Q: The target is the transcriptional regulator BetI from Thalassovita.

Target sequence: MKEQMTFDPKRRAWLQAMAEHVLREGLRDASLRPLARAAGTSDRMLIYHFGSKDGVISALLLHLAQALTSHLDEALPSGRAETAVAVVEEVRALMQSDLGQGYMRLWFDILSVAAQADGPHRQAGHVLSDLFEGWLQKRLPDPSQASAILTLYEGVLVMDALDLSARADAALDLLD

Starting minibinder sequence: MPSAMLEIYAENIASLYPDYGDNEEKVREAARKFLRKYEPDIDENSEEFDEVVEQLLRLVLELKR

Folding the sequences together gives this model.
Amino acid sequence: MKEQMTFDPKRRAWLQAMAEHVLREGLRDASLRPLARAAGTSDRMLIYHFGSKDGVISALLLHLAQALTSHLDEALPSGRAETAVAVVEEVRALMQSDLGQGYMRLWFDILSVAAQADGPHRQAGHVLSDLFEGWLQKRLPDPSQASAILTLYEGVLVMDALDLSARADAALDLLD
Amino acid sequence: MPSAMLEIYAENIASLYPDYGDNEEKVREAARKFLRKYEPDIDENSEEFDEVVEQLLRLVLELKR
């Protein structure tokens, strides 16, 4: 029988359940209790396995970064697009779905905390940014533009979140 | 380092460097880069750092099976 201690399915199931909860309800930063309830376990068991409250948050946010990247891979075409605009518009459209809106709200929660100090939120932000840059590098007609396109997309996301999509459209016109 | 944290780190390393496959030297380099960036309180010249890197390497390679 293969040893489960290399990748424990129970911990993965906990992270998946907590991730689903946070995408629906937002991240409540005062307590682990809603996360533990969603996972079907206790605060104490989470801390035992992840080391601390910050460890639980870090693991959850890193899991969500993986989940978003996997969702992009599953929902969007593989291979290089004809234009950078096409790639950005595909991601933009996907982020308008109910699931995408959950990720967008979570991203803004992460940024709010990350802007103030080092910690699990800033660390997860770095990983998510690196993963998205890598995802873009495989799909952009010019992979060297990935960092610039990523940065532009963050502005598109902000303008769309404010319901100022004409401004997001104007930014995309610069890619032509 | 708790085993759950090692597992999630290994999954992220594998995703950040998918082209390294099961190349032990490249995967170890990836684990060092990740650990330096995401656990800056662990002294990269310490035995602890090297031990965590080897644990991450083992877990990343396990993901490739």

A: All structures and outcomes discussed here are computed predictions, not measurements.

Q: What does the first step, S3P+E7A+N12D+Y38F, do?

A: It is expected to reduce affinity sharply, so the starting design remains the parent sequence. The mutations remove the side-chain groups through which binder Ser3 and Glu7 hold target Arg11, and the hydroxyl with which binder Tyr38 can hydrogen-bond to target Asp130. The variant cannot be placed reliably on the target, and no single mutation can be blamed.

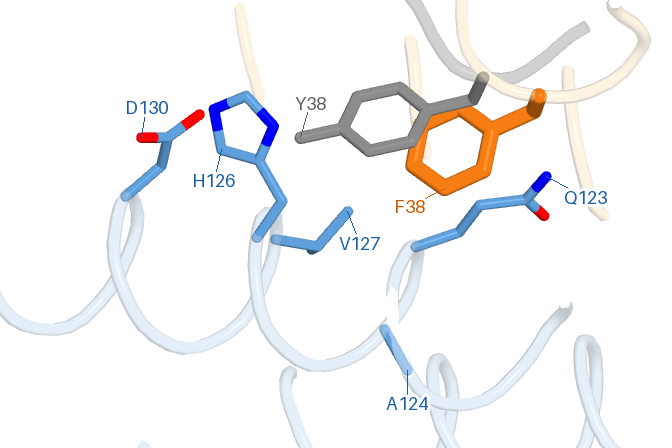
Y38F near target Gln123, His126, Val127 and Asp130, with the old side chain gray, the new one orange and target residues blue. Throughout, dashed lines are the polar contacts of just the one model drawn; the discussion ignores those that don't recur across predictions.

Q: How does S3N+E51D fare?

A: This pair is expected to enhance affinity, and both mutations enter the parent sequence. Binder Ser3, in the first helix, hydrogen-bonds to target Arg11, whereas Asn3 rests against target Met5. Binder position 51 has no lasting contact either way, which makes Asn3 the likelier contributor.

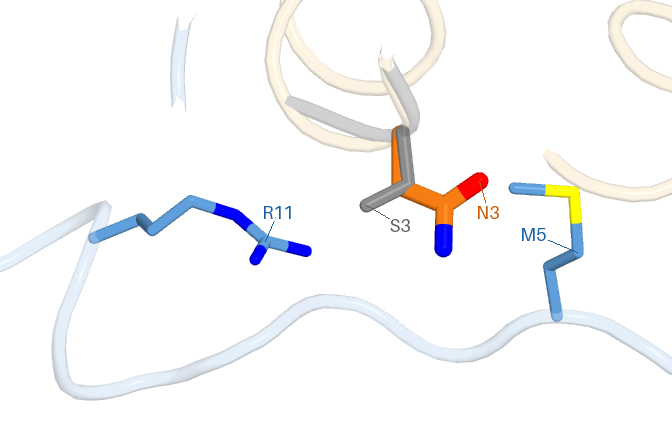
S3N with target Met5 and Arg11.

Q: What about N3S+A4Y+M5E+N12M?

A: These are expected to reduce affinity greatly and are dropped. In the parent sequence, binder Ala4 lies against target Arg11 and Phe50, and binder Met5 against target Gly55 and Ala59. A bulky ring and a new charge may fit such close quarters poorly, but there is no dependable model of the new complex to confirm it.

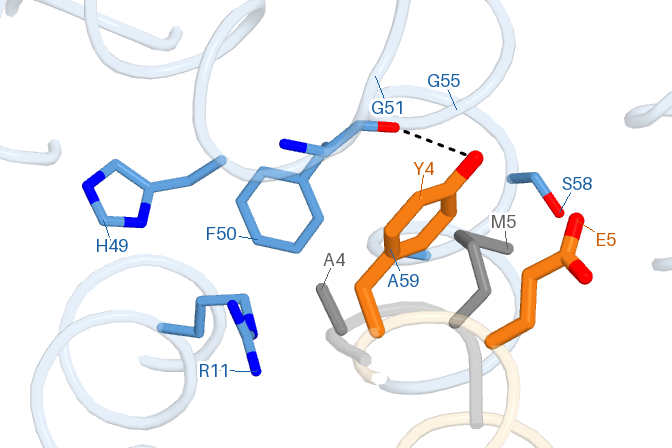
A4Y+M5E with target Arg11, Phe50, Gly55 and Ala59.

Q: And N12V+N23D?

A: The step is expected to enhance affinity and is carried forward. Binder Asn12 sits against target Leu62 and Gln66; Val12 only grazes these, along with target Val127 and Leu131. A nonpolar side chain plausibly suits this largely hydrophobic patch, though such light contact is a thin explanation. Binder position 23, in a loop, makes no stable contact before or after.

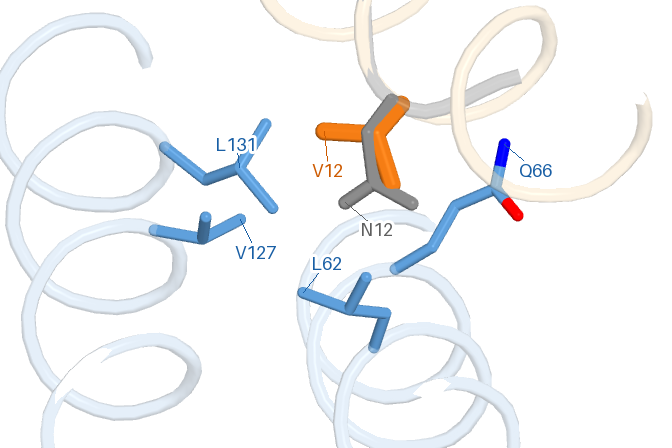
N12V with target Leu62, Gln66, Val127 and Leu131.

Q: What comes of A10V+V12I+L59Y?

A: It is expected to reduce affinity, so the parent sequence stays. Binder Ile12 meets target Leu62, Gln66 and Val127 more fully than valine does. However, binder Leu59 in the third helix spans target Met5, Thr6 and Phe7, while Tyr59 keeps only Phe7, and binder Val10 loses alanine's faint touch on that ring. These losses may outweigh the closer fit at position 12.

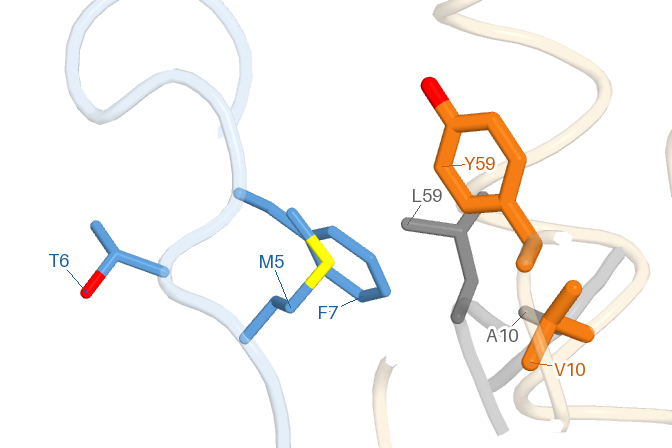
L59Y+A10V with target Met5, Thr6 and Phe7.

Q: Where does A10N+L16A+E62D lead?

A: It is expected to reduce affinity severely and is discarded. Binder Leu16 normally covers target Asp130 and Leu131, and binder Glu62 lies along target Thr6 and Phe7. Shortening both could loosen separate parts of the interface at once, although the variant's placement is too uncertain to tell.

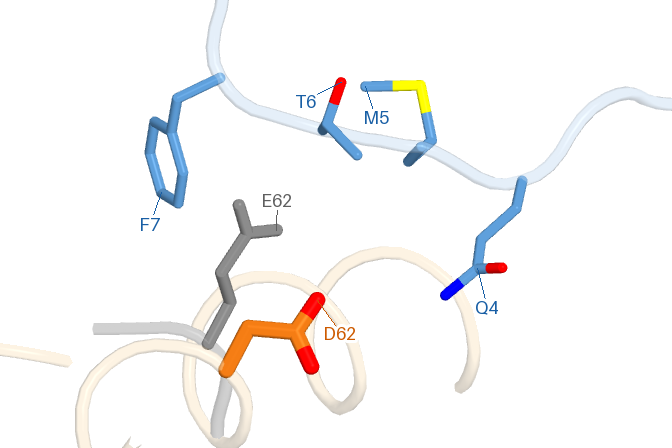
E62D, overlaid on the parent sequence's pose, with target Gln4, Met5, Thr6 and Phe7.

Q: What is the effect of E7L+D51E+E62D?

A: The combination is expected to reduce affinity steeply and is not kept. Binder Glu7 rests on target Phe7, hydrogen-bonds to the backbone of target Asp8 and forms a salt bridge with target Arg11. Leucine can make neither polar link and lies against target Met5 and Thr6 instead. Binder Asp62 also loses glutamate's contact with target Thr6 and Phe7, so the cost may be shared.

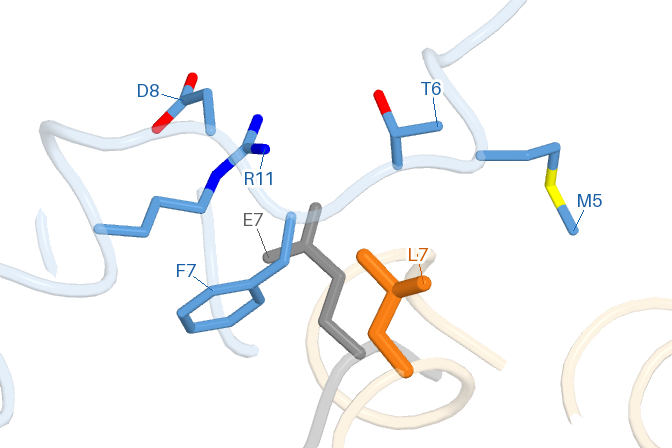
E7L with target Met5, Thr6, Phe7, Asp8 and Arg11.

Q: How about E7Q+L16S?

A: That is expected to reduce affinity, leaving the parent sequence in place. Binder Gln7 retains the contacts with target Phe7 and Asp8, but being neutral, it offers target Arg11 a hydrogen bond in place of a salt bridge. Binder Ser16 scarcely reaches target Leu131, which leucine covers. Either the lost charge or the lost hydrophobic surface could matter.

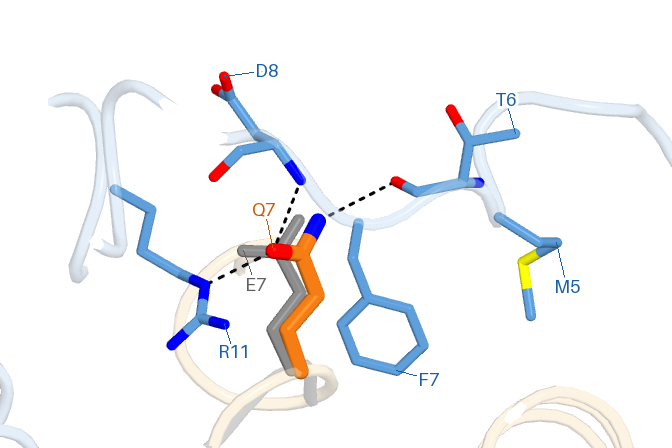
E7Q with target Thr6, Phe7, Asp8 and Arg11.

Q: What happens with E7V+Q55V?

A: The pair is expected to reduce affinity greatly and is set aside. Binder Val7 still meets target Phe7 but has no polar links to Asp8 or Arg11. Binder position 55 touches target Met5 as either residue, which points toward position 7, though binder Leu59 also slips off target Thr6 and Phe7.

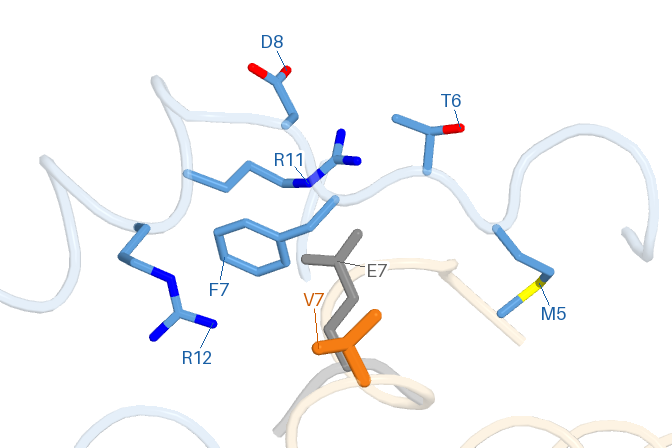
E7V with target Phe7, Asp8, Arg11 and Arg12.

Q: And P2K+A4L?

A: It is expected to reduce affinity strongly, so neither mutation stays. Binder Pro2, just before the first helix, leans on target Phe50, which Lys2 merely brushes. Binder Leu4 reaches target Arg11 and His49 as well as Phe50, yet binder Asn3 and Leu6 lose target Met5. The added bulk may disturb how the helix seats.

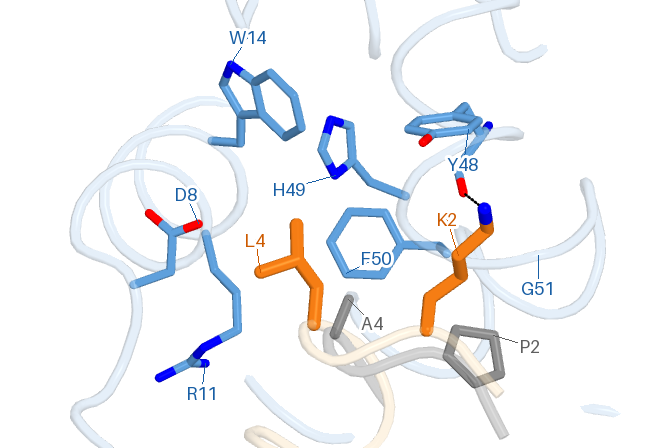
P2K+A4L with target Arg11, His49, Phe50 and Gly51.

Q: What does P2E+E7N give?

A: This step is also expected to reduce affinity sharply and is rejected. Binder Glu2 keeps target Phe50 and adds Gly51. Binder Asn7 still touches target Phe7 and hydrogen-bonds to Arg11, but the shorter, neutral side chain gives up the salt bridge and the bond to the target Asp8 backbone, a plausible source of the loss.

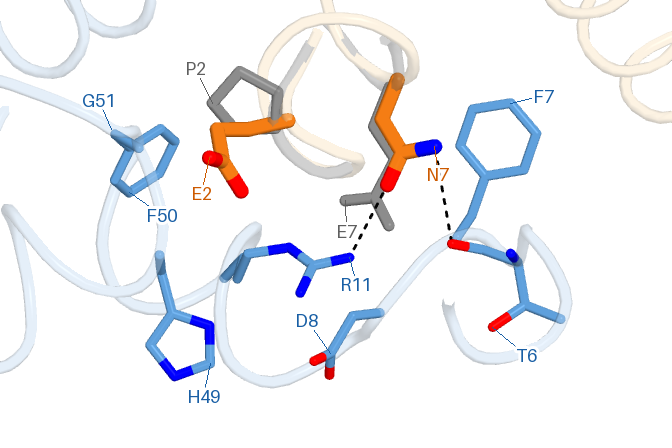
P2E+E7N with target Phe7, Asp8, Arg11, Phe50 and Gly51.

Q: How does E7H+E11W compare with the parent sequence?

A: It is expected to reduce affinity by a wide margin and goes no further. Binder His7 turns to target Thr6, leaving Phe7, Asp8 and Arg11. Binder Trp11 lies against target Gln66, Thr69 and Leu131, giving up glutamate's contact with Phe7 and salt bridge with Arg12. The new packing apparently cannot replace the charge pairing.

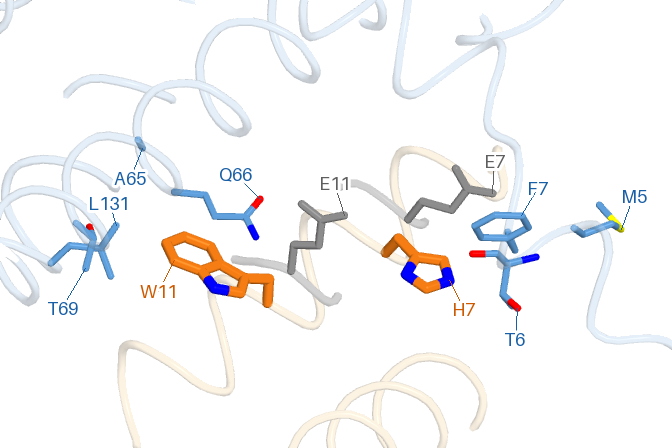
E7H+E11W with target Thr6, Phe7, Gln66, Thr69 and Leu131.

Q: What about E7I+Q55M?

A: Together they are expected to reduce affinity, and the parent sequence holds. Binder Ile7 contacts target Met5 and Phe7 without glutamate's polar links, and binder Met55 lets go of target Met5. The whole binder shifts, gaining contact around target Leu62 while breaking the salt bridge from binder Lys37 to target Asp130, so the effects are not just local.

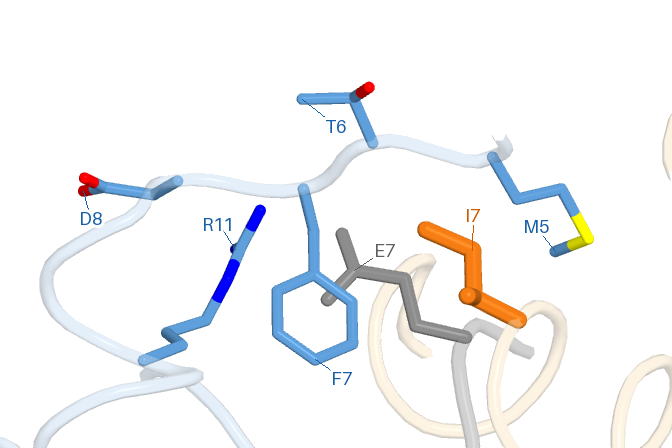
E7I with target Met5, Phe7, Asp8 and Arg11.

Q: What follows from Y9N+A10S+E62P?

A: The set is expected to reduce affinity heavily and is dropped. Binder Tyr9 lies against target Leu62, which Asn9 hardly reaches. Binder Pro62 touches target Gln4 instead of Thr6 and Phe7, and binder Leu59 loses those same residues. Proline lacks the backbone hydrogen a helix relies on, so it may distort the end of the third helix.

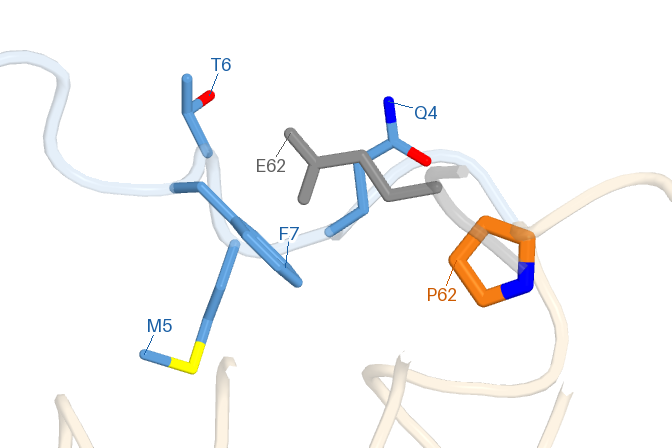
E62P with target Gln4, Met5, Thr6 and Phe7.

Q: And P2I+I8A+Q55D?

A: This step is expected to enhance affinity and becomes the parent sequence. Binder Ile2 and Asp55 keep their predecessors' contacts with target Phe50 and Met5, respectively. Binder Ala8 retains target Ala59 and Leu62 but releases His63, which now hydrogen-bonds to binder Glu11, while binder Tyr9 gains a hydrogen bond to target Gln123. The smaller residue may let the helix settle differently, though its effect is not isolated.

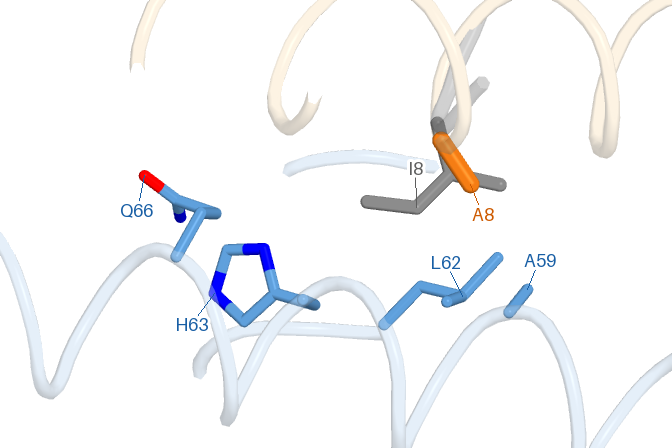
I8A with target Ala59, Leu62, His63 and Gln66.

Q: How does E11H+P18E+R58I turn out?

A: It is expected to leave affinity about the same and is not adopted. Binder His11 touches target Phe7 and Arg12 but loses the salt bridge and the bond to His63. Binder Glu18, in a loop, pairs with target Lys138 while approaching the like charge of Asp73, and binder Ile58 adds contact with target Met5. Gains and losses may cancel.

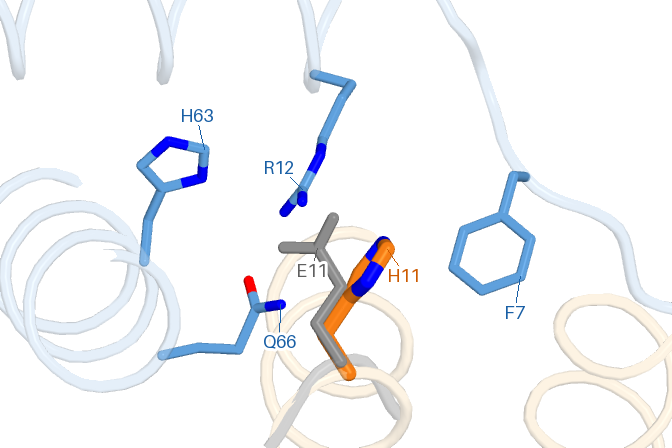
E11H with target Phe7, Arg12, His63 and Gln66.

Q: What does S15V+L16M+E39A+R58S do?

A: It is expected to enhance affinity, and all four mutations join the parent sequence. Where binder Ser15 only skims the target, Val15 sits against target Gln66 and Thr69, and binder Met16 keeps target Leu131. Binder position 58 moves from target Gln4 to Met5, while position 39 has no persistent contact. Fuller packing by Val15 is a reasonable explanation, but the credit belongs to the group.

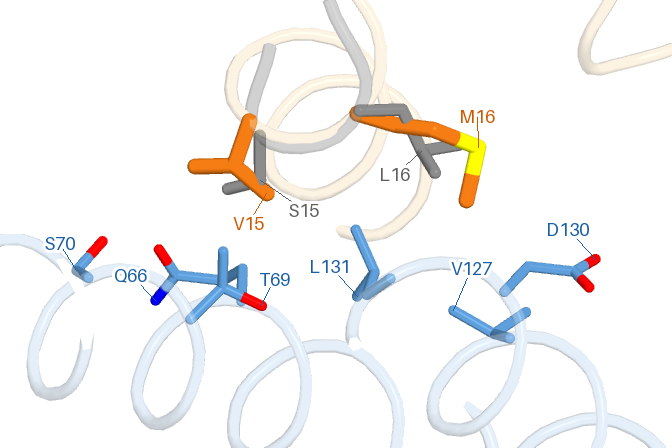
S15V+L16M with target Gln66, Thr69, Asp130 and Leu131.

Q: What about A4S+E11I+Y38E+S58R?

A: These are expected to reduce affinity drastically and are not kept. Binder Ile11 cannot reproduce glutamate's polar links to target Arg12 and His63. In the second helix, Y38E removes a ring lying on target His126 and Val127 and could bring a negative charge near target Asp130. No trustworthy arrangement emerges for the variant, so these reasons rest on the old contacts.

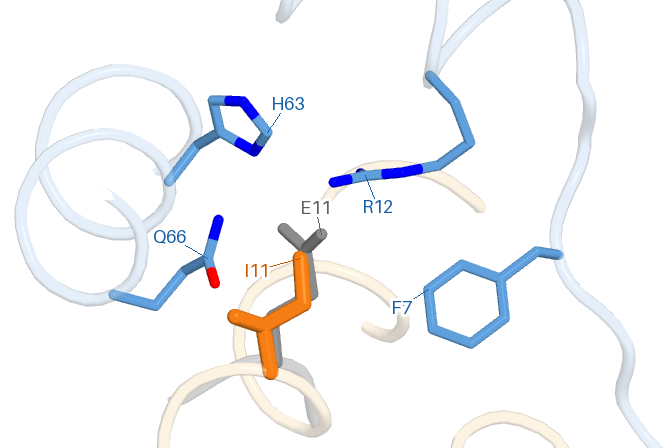
E11I, overlaid on the parent sequence's pose, with target Phe7, Arg12, His63 and Gln66.

Q: Which design is best overall?

A: The one carrying P2I+S3N+I8A+N12V+S15V+L16M+N23D+E39A+E51D+Q55D+R58S. Together these mutations are expected to enhance affinity greatly over the start, and the interface is predicted with confidence.

Final sequence: MINAMLEAYAEVIAVMYPDYGDDEEKVREAARKFLRKYAPDIDENSEEFDDVVEDLLSLVLELKR

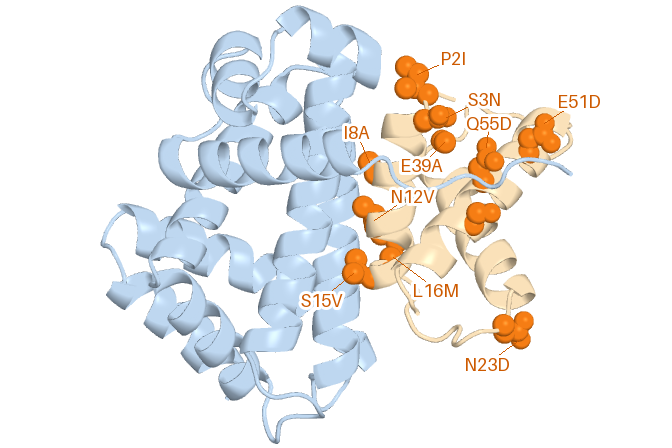
The whole final complex, with the target pale blue, the binder pale orange and side chains that differ from the start as orange spheres.

Q: So what does this target want from a binder?

A: The predictions favor a first helix that combines acidic residues with compact nonpolar ones. Binder Glu7 pairs with target Arg11 and reaches the Asp8 backbone; every step replacing it is expected to reduce affinity, though it never changes alone. Binder Glu11 serves target Arg12 and His63, with histidine tolerated in one combination.

Along the same helix, the favored binder has alanine at 4 against target Phe50, with a nonpolar residue at 2 alongside. Binder Met5, Ala8 and Tyr9 cover the target's Ser58, Ala59 and Leu62 patch. Valines at 12 and 15 and methionine or leucine at 16 extend the packing toward target Thr69, Val127 and Leu131.

From the second helix, binder Lys37 and Tyr38 engage target Asp130, with the ring on target His126 and Val127. From the third, binder Leu59, Glu62 and Leu63 gather around target Phe7.

Since the mutations come in groups, the cautions are inferences. The predictions weigh against losing the glutamate at binder position 7, adding bulk at 4 or 59, shrinking 16, putting aspartate or proline at 62, and replacing the tyrosine at 38.